Scientist: A histidine, able both to stack and to hydrogen bond, sits near the end of this target, a zinc-finger domain-containing protein from Anaerolineae. The binder is a nanobody, and both chains are numbered sequentially.

The target is: MSEDCMLNVSQVKKLVRTIVAFRHDEMTCEICFHALDRYVEMTLEGKNAAEAMPLVQSHLQGCTECGEEFQALLEALKAIEDAHEG

The starting nanobody is: EVQLLESGGGLVQPGGSLRLSCAASGRIGIILTMAWFRQAPGKERELVSEILLTGRTNYADSVKGRFTISRDNSKNTLYLQMNSLKPEDTAVYYCNALIWQGRQATNYWGQGTLVTVSS

Structure prediction before any mutation:
């Protein structure tokens, strides 16, 4: 479990603001995770994933754990592609 | 907690066709790759074909032009269409999936389905 689940007061205030905004167009960590495969696929293809999937982009900027998950996944997929090329 | 179940194997004459299926079930994270491997008696397991998250496919030279890998993401099912089968294709065919589950990837394997190509 990452440090993002052990929040201080400043992080709690940010989380509350995120939850209030979320009731319209925001997403949870669970929903984000299930969209990461498409988001990462677009990133690897050189497409503008942030423009196509703005709710995922917003969540990745606001959640350190999901942001780190995305980076780790991206690195893993790049390594898989490199192994198959060569 | 992820289970892969192969089907579609059987006995077929040379030149015939078979379609293998592999259904993934359980708590599936993000599938990074899915693949078919095969193992003939007395031989090591070898990669037959694979499909990556991006849709890129790779084939062993021995099956290029005869086998086609595909997947149906709505059913989490992998397929291998096997045409122009040869006795050399006789083997147990295994489904493999590399699945991302929270910062790590784990390989899952099916139990295998037997394909026999014989007169």
């Amino acid at each position: 479990m990452s440090e993002d689940c052990m929040l201080n007061v400043s992080q709690v205030k940010k989380l509350v603001r995120t939850i209030v905004a979320f009731r319209h167009d925001e997403m949870t960590c669970e929903i984000c995770f299930h969209a990461l495969d498409r988001y990462v696929e677009m990133t690897l293809e050189g497409k503008n994933a942030a423009e196509a999937m703005p709710l995922v982009q917003s969540h990745l900027q606001g959640c350190t754990e999901c942001g780190e998950e995305f980076q780790a996944l991206l690195e893993a997929l790049k390594a898989i592609e490199d192994a198959h090329e060569g | 907690e992820v289970q892969l179940l192969e089907s579609g194997g059987g006995l077929v004459q040379p030149g015939g066709s078979l379609r293998l299926s592999c259904a993934a079930s359980g708590r599936i994270g993000i599938i990074l790759t899915m693949a078919w491997f095969r193992q003939a008696p007395g031989k090591e397991r070898e990669l037959v074909s694979e499909i990556l998250l991006t849709g890129r496919t790779n084939y062993a030279d021995s099956v290029k032009g005869r086998f086609t890998i595909s997947r149906d993401n709505s059913k989490n099912t992998l397929y291998l269409q096997m045409n122009s089968l040869k006795p050399e294709d006789t083997a147990v065919y295994y489904c493999n999936a590399l699945i991302w589950q929270g910062r790590q990837a784990t390989n899952y394997w099916g139990q295998g389905t037997l394909v026999t190509v014989s007169s």

Colleague: Every structure and outcome here is computed, and none has been checked by experiment. That histidine is the target's H84, met by the nanobody's CDR2 loop. CDR1 covers hydrophobic target residues, including F33, L77 and I80, while CDR3 reaches the acidic E65, E68 and E69. Each round mutates the working design, the best nanobody so far, and is compared with it.

Scientist: Do L52I, L53V and R103K together weaken or strengthen the association?

Colleague: They are predicted to weaken it. In CDR2, L52 lies against the target's I80, E81 and H84, and L53 against L77. In CDR3, R103 forms salt bridges with E68 and E69. The substitutions look conservative, but the variant has no reliable placement, so the cause is unclear.

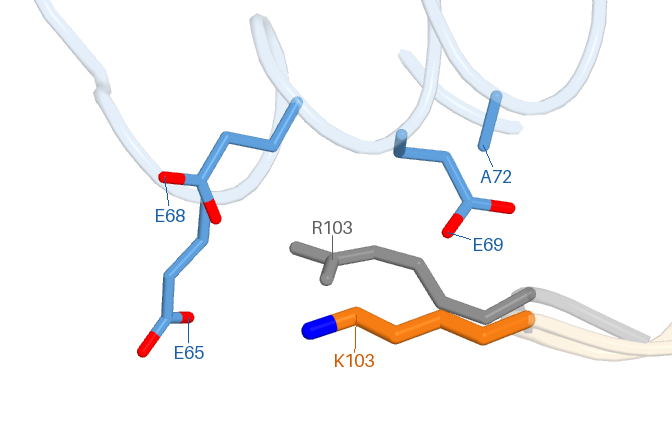
R103K beside target E65, E68, E69 and A72, with the old side chain gray, the new one orange and target residues blue. These views use one predicted model apiece and draw its polar contacts as dashes; a bond that most other predictions lack is treated as absent in the text.

Scientist: Is binding lost with L32V, L52Y and R103H?

Colleague: Yes, predicted binding declines, again without a trustworthy pose. Valine shortens a CDR1 side chain touching the target's L77 and I80, tyrosine adds bulk, and histidine is mostly uncharged. Any could contribute.

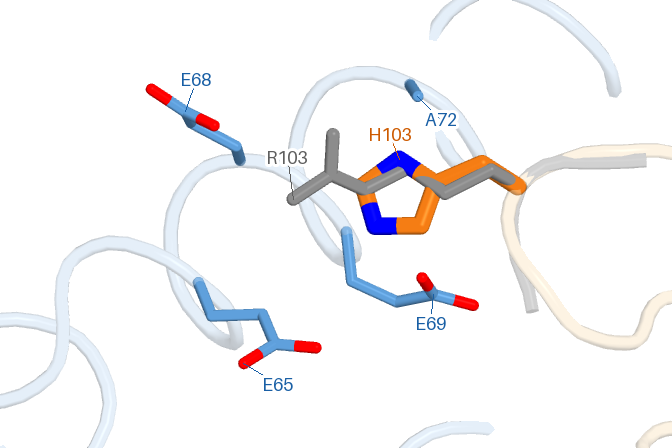
R103H near target E65, E68 and E69.

Scientist: Is L32M likely to strengthen binding?

Colleague: Yes, the prediction improves, and M32 joins the working design. Methionine keeps the target's L77 and I80 and also reaches A76. Its longer, flexible chain probably fits this hydrophobic surface better, even though the binder's W100 and R103 give up some contact.

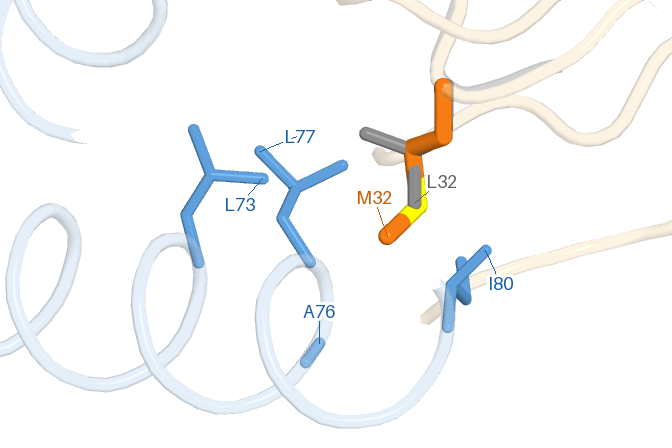
L32M among target L73, A76, L77 and I80.

Scientist: What would you expect E50T, L52M and R103W to do?

Colleague: Probably weaken binding greatly. The binder's E50 hydrogen bonds to the target's H84, which threonine may be too short to reach, and tryptophan cannot replace R103's salt bridge. With no dependable pose, these remain guesses.

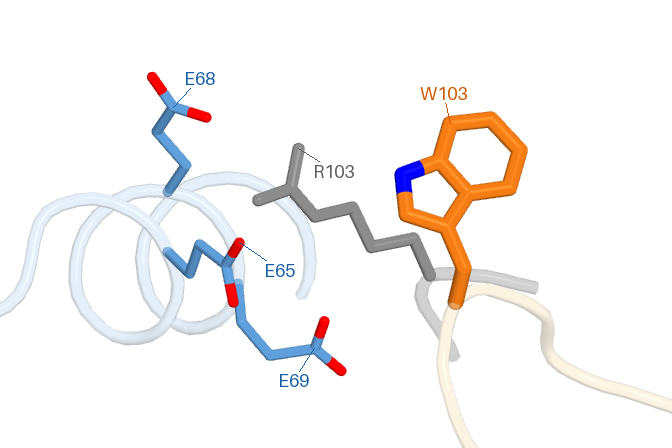
R103W laid onto the earlier pose, near target E65, E68 and E69.

Scientist: Do T33R, T54R, N58K and G102N compromise recognition?

Colleague: No, predicted recognition improves, and all four carry forward. In CDR2, R54 turns threonine's hydrogen bond with the target's E81 into a salt bridge, bonds to the L44 backbone and reaches E45. K58 adds a hydrogen bond to the H84 backbone, and the binder's T57 backbone also bonds to H84. R33 gives up threonine's contact with I80, and neither it nor N102 steadily touches the target. Long, positive side chains plausibly suit this acidic surface, but no mutation is isolated.

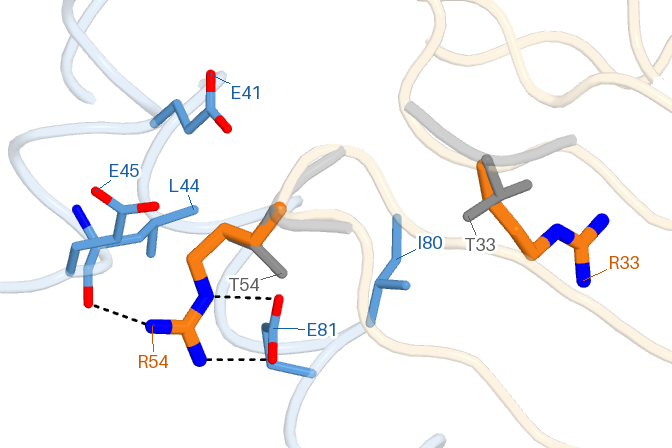
T54R and T33R with target E41, L44, E45, I80 and E81.

Scientist: Do I30W, R54Y and T57W weaken or strengthen the association?

Colleague: They weaken it sharply in the prediction, leaving no credible pose. I30 in CDR1 nestles against the target's F33, L36 and D37, where tryptophan may be too large. Tyrosine also removes R54's charge.

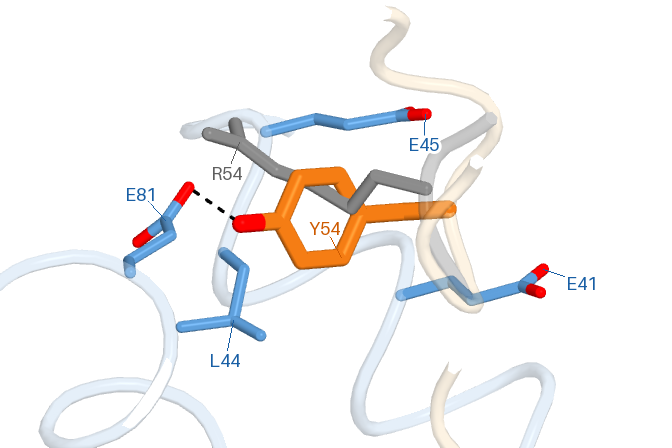
R54Y near target E41, L44, E45 and E81.

Scientist: Is binding lost with T57I?

Colleague: No, predicted binding is preserved. The binder's backbone hydrogen bond to H84 gives way to a glancing contact, suggesting that bond matters little. With no gain, T57 stays.

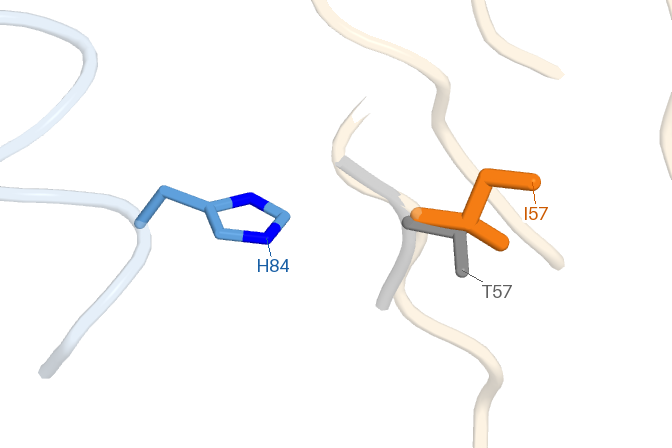
T57I beside target H84.

Scientist: Are R33I, R54T and N102S likely to strengthen binding?

Colleague: No, they probably weaken it. The binder's I33 touches the target's I80, S102 brushes E69, and R103 regains bonds to E69. However, T54 loses the E81 salt bridge and the L44 backbone bond, which may outweigh those gains.

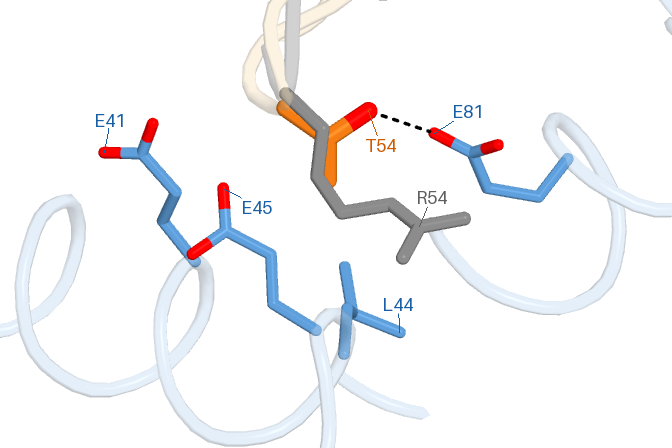
R54T with target E41, L44, E45 and E81.

Scientist: What would you expect from R103Y alone?

Colleague: Much weaker predicted binding, with no convincing placement. Arginine bonds to the target's E65 backbone, lies along E68 and E69, and pairs with E68's charge. This single mutation shows that the position matters in the models, probably because a neutral ring cannot serve that acidic patch.

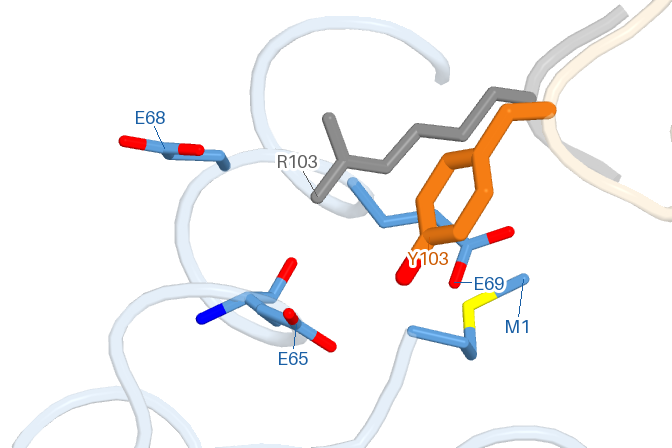
R103Y laid onto the earlier pose, near target E65, E68 and E69.

Scientist: Do L52F, L53G and K58H compromise recognition?

Colleague: Yes, severely, according to the prediction. F52 keeps leucine's partners, but G53 loses the target's L77 and only grazes E41, while H58 lets go of H84. The binder's M32 also loses a contact it has by now with L73. Thinner hydrophobic coverage and the missing H84 backbone bond are plausible causes.

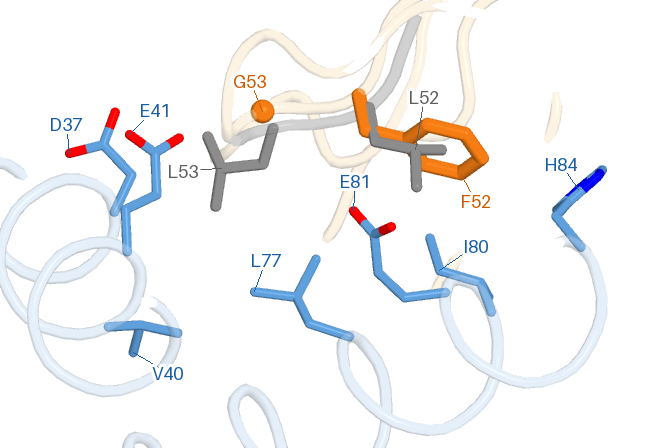
L52F and L53G with target E41, L77, I80, E81 and H84.

Scientist: Do I30Y, L98M and W100M weaken or strengthen the association?

Colleague: They are predicted to weaken it greatly. W100 in CDR3 spans the target's F33, A72 and L73 and hydrogen bonds to E69, whereas methionine has neither the broad ring nor its donor. I30's contacts and L98's contact with I80 are also at stake, and without a reliable pose I can't separate them.

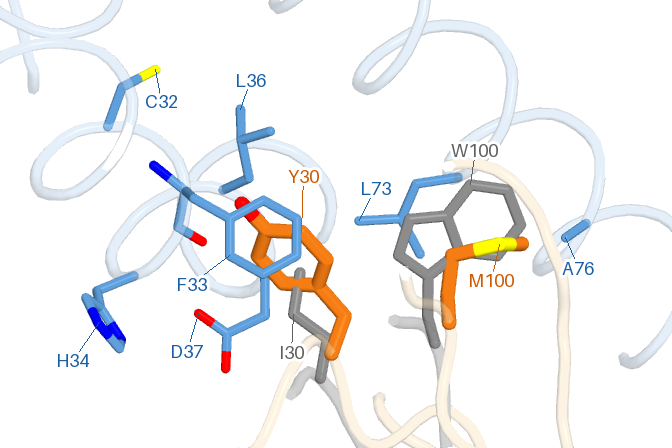
I30Y and W100M near target F33, L36, D37, L73 and A76.

Scientist: Is binding lost with G29E, L52Y and R103S?

Colleague: Yes, predicted binding falls steeply, and the placement is uncertain. The binder's G29 only skims the target's F33, and L52 covers I80, E81 and H84. Adding a glutamate and removing R103 both seem unsuited to an acidic target, though tyrosine's bulk could also matter.

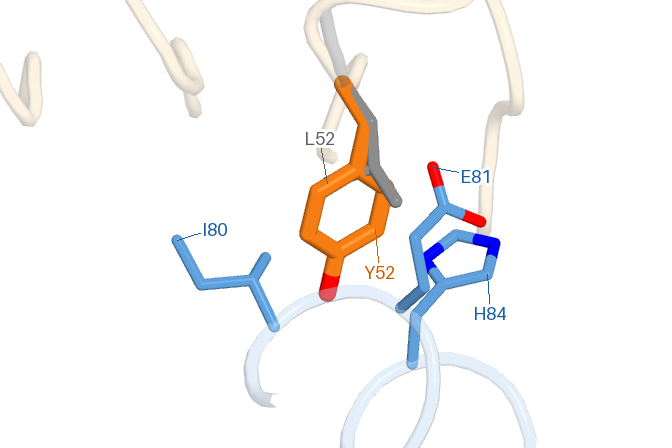
L52Y laid onto the earlier pose, near target I80, E81 and H84.

Scientist: Are M32L, R54T, K58N and N102G likely to strengthen binding?

Colleague: No, they probably weaken it a great deal. All four restore starting residues. L32 loses the target's L73 and A76, T54 loses the salt bridge and the L44 backbone bond, and N58 hardly reaches H84. G102's faint contacts and R103's recovered bonds to E69 apparently cannot compensate.

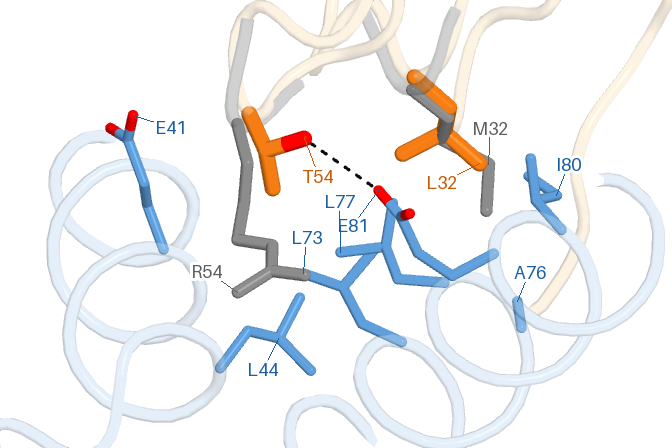
R54T and M32L with target L44, L73, A76, L77, I80 and E81.

Scientist: What would you expect M32F, L53N and K58Q to do?

Colleague: Probably weaken binding substantially. No pose is dependable, but a rigid ring may not fit where methionine bends, asparagine is a polar partner for the target's L77, and glutamine lacks lysine's charge and reach near H84.

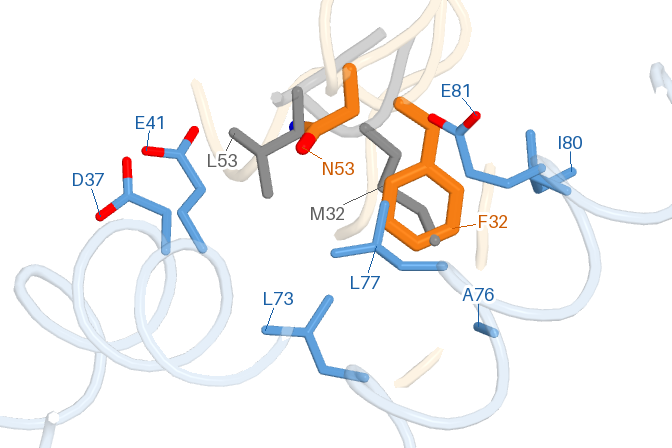
M32F and L53N near target L73, A76, L77 and I80.

Scientist: Does E50K compromise recognition?

Colleague: Yes, predicted recognition suffers. Lysine still touches the target's H84 but loses glutamate's hydrogen bond. The T57 backbone bond goes too, though T57I sheds that harmlessly. I infer that this position favors a hydrogen bond acceptor, however acidic the target is overall.

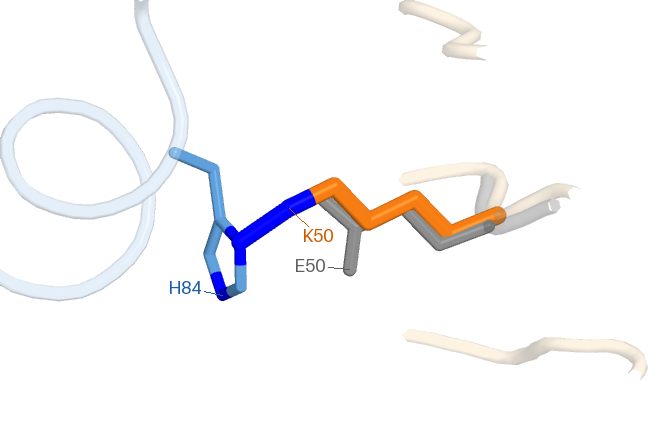
E50K beside target H84.

Scientist: Do R56Y, L98N and T106Y weaken or strengthen the association?

Colleague: They strengthen it in the prediction, and all three enter the working design. In CDR2, Y56 trades salt bridges with the target's E81 and E85 for contact with H84. In CDR3, N98 leaves I80, which the binder's R33 now touches, and Y106 has no lasting target contact. R54 shifts from E45 to E41, and R103 settles against E65. These exchanges don't clearly explain the gain.

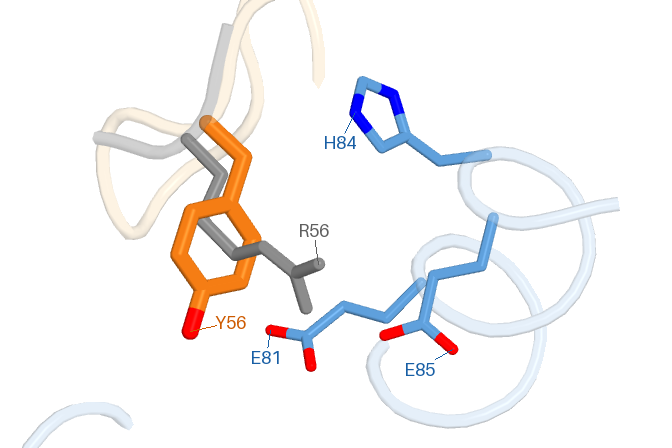
R56Y with target E81, H84 and E85.

Scientist: Is binding lost with L52F, L53I, K58Y and R103E?

Colleague: Yes, predicted binding drops sharply, with no trustworthy pose. R103 now forms salt bridges with the target's E65 and E69, so glutamate there should be repelled. The CDR2 mutations may also disturb contacts with L77, I80 and H84.

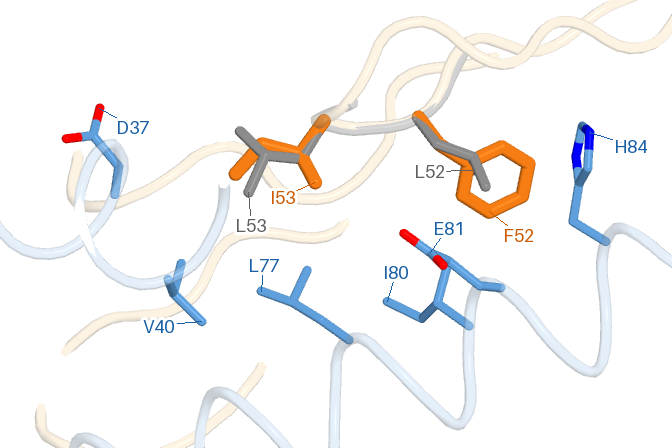
L53I and L52F laid onto the earlier pose, near target L77, I80, E81 and H84.

Scientist: Is Y56K likely to strengthen binding?

Colleague: No, it is probably neutral, so Y56 stays. Lysine keeps contact with the target's H84 and restores salt bridges to E81 and E85. Perhaps those charge pairs only repay the cost of displacing water.

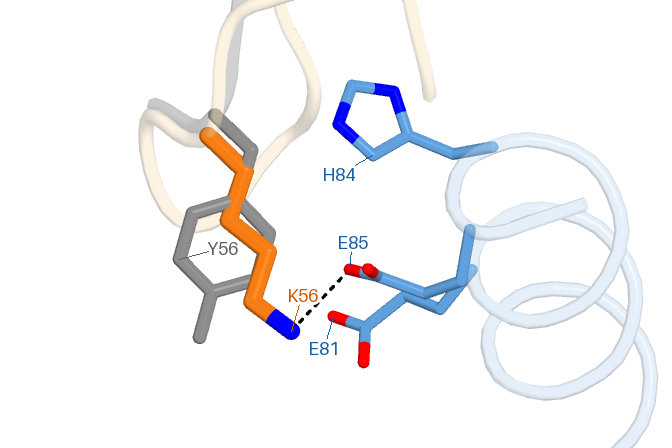
Y56K with target E81, H84 and E85.

Scientist: What would you expect from T57I on this working design?

Colleague: Probably no change in binding. Both residues just skirt the target's H84, and a new contact between the binder's Y56 and E81 brings no evident benefit. T57 stays.

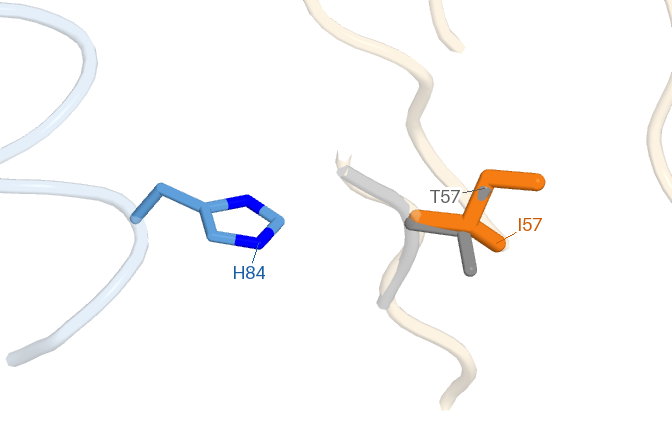
T57I next to target H84.

Scientist: Which design comes out best overall?

Colleague: The one carrying L32M, T33R, T54R, R56Y, N58K, L98N, G102N and T106Y. It has a confidently modelled interface and is predicted to bind far better than the start.

Its sequence is: EVQLLESGGGLVQPGGSLRLSCAASGRIGIIMRMAWFRQAPGKERELVSEILLRGYTKYADSVKGRFTISRDNSKNTLYLQMNSLKPEDTAVYYCNANIWQNRQAYNYWGQGTLVTVSS

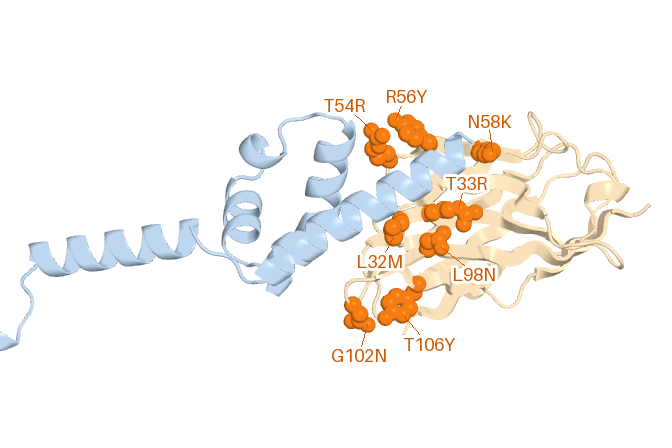
The final complex, with the target pale blue, the binder pale orange and side chains that differ from the start as orange spheres.

Scientist: So what does this target want from a binder?

Colleague: The predictions favor hydrophobic coverage of its helices, bordered by well-placed polar groups. The binder's flexible M32 suits the target's L73, A76, L77 and I80. Around it, I30, L52, L53 and the broad ring of W100 supply further coverage, though those are only ever mutated alongside others.

They also favor arginine at binder position 103, facing the target's E65 and E69, and an acceptor at 50, facing H84. Long, positive R54 and K58 appear useful for reaching E81 and the backbones of L44 and H84, on evidence from combined mutations. Position 56 accepts tyrosine or lysine, and 57 threonine or isoleucine.

The changes to avoid are a neutral ring at 103 and lysine at 50 and, less certainly, other replacements for R103, bulky rings at 30, 32 or 52, and small or polar residues at 53. In these models, positive charge appears to help only in particular places, and an extra salt bridge need not improve binding.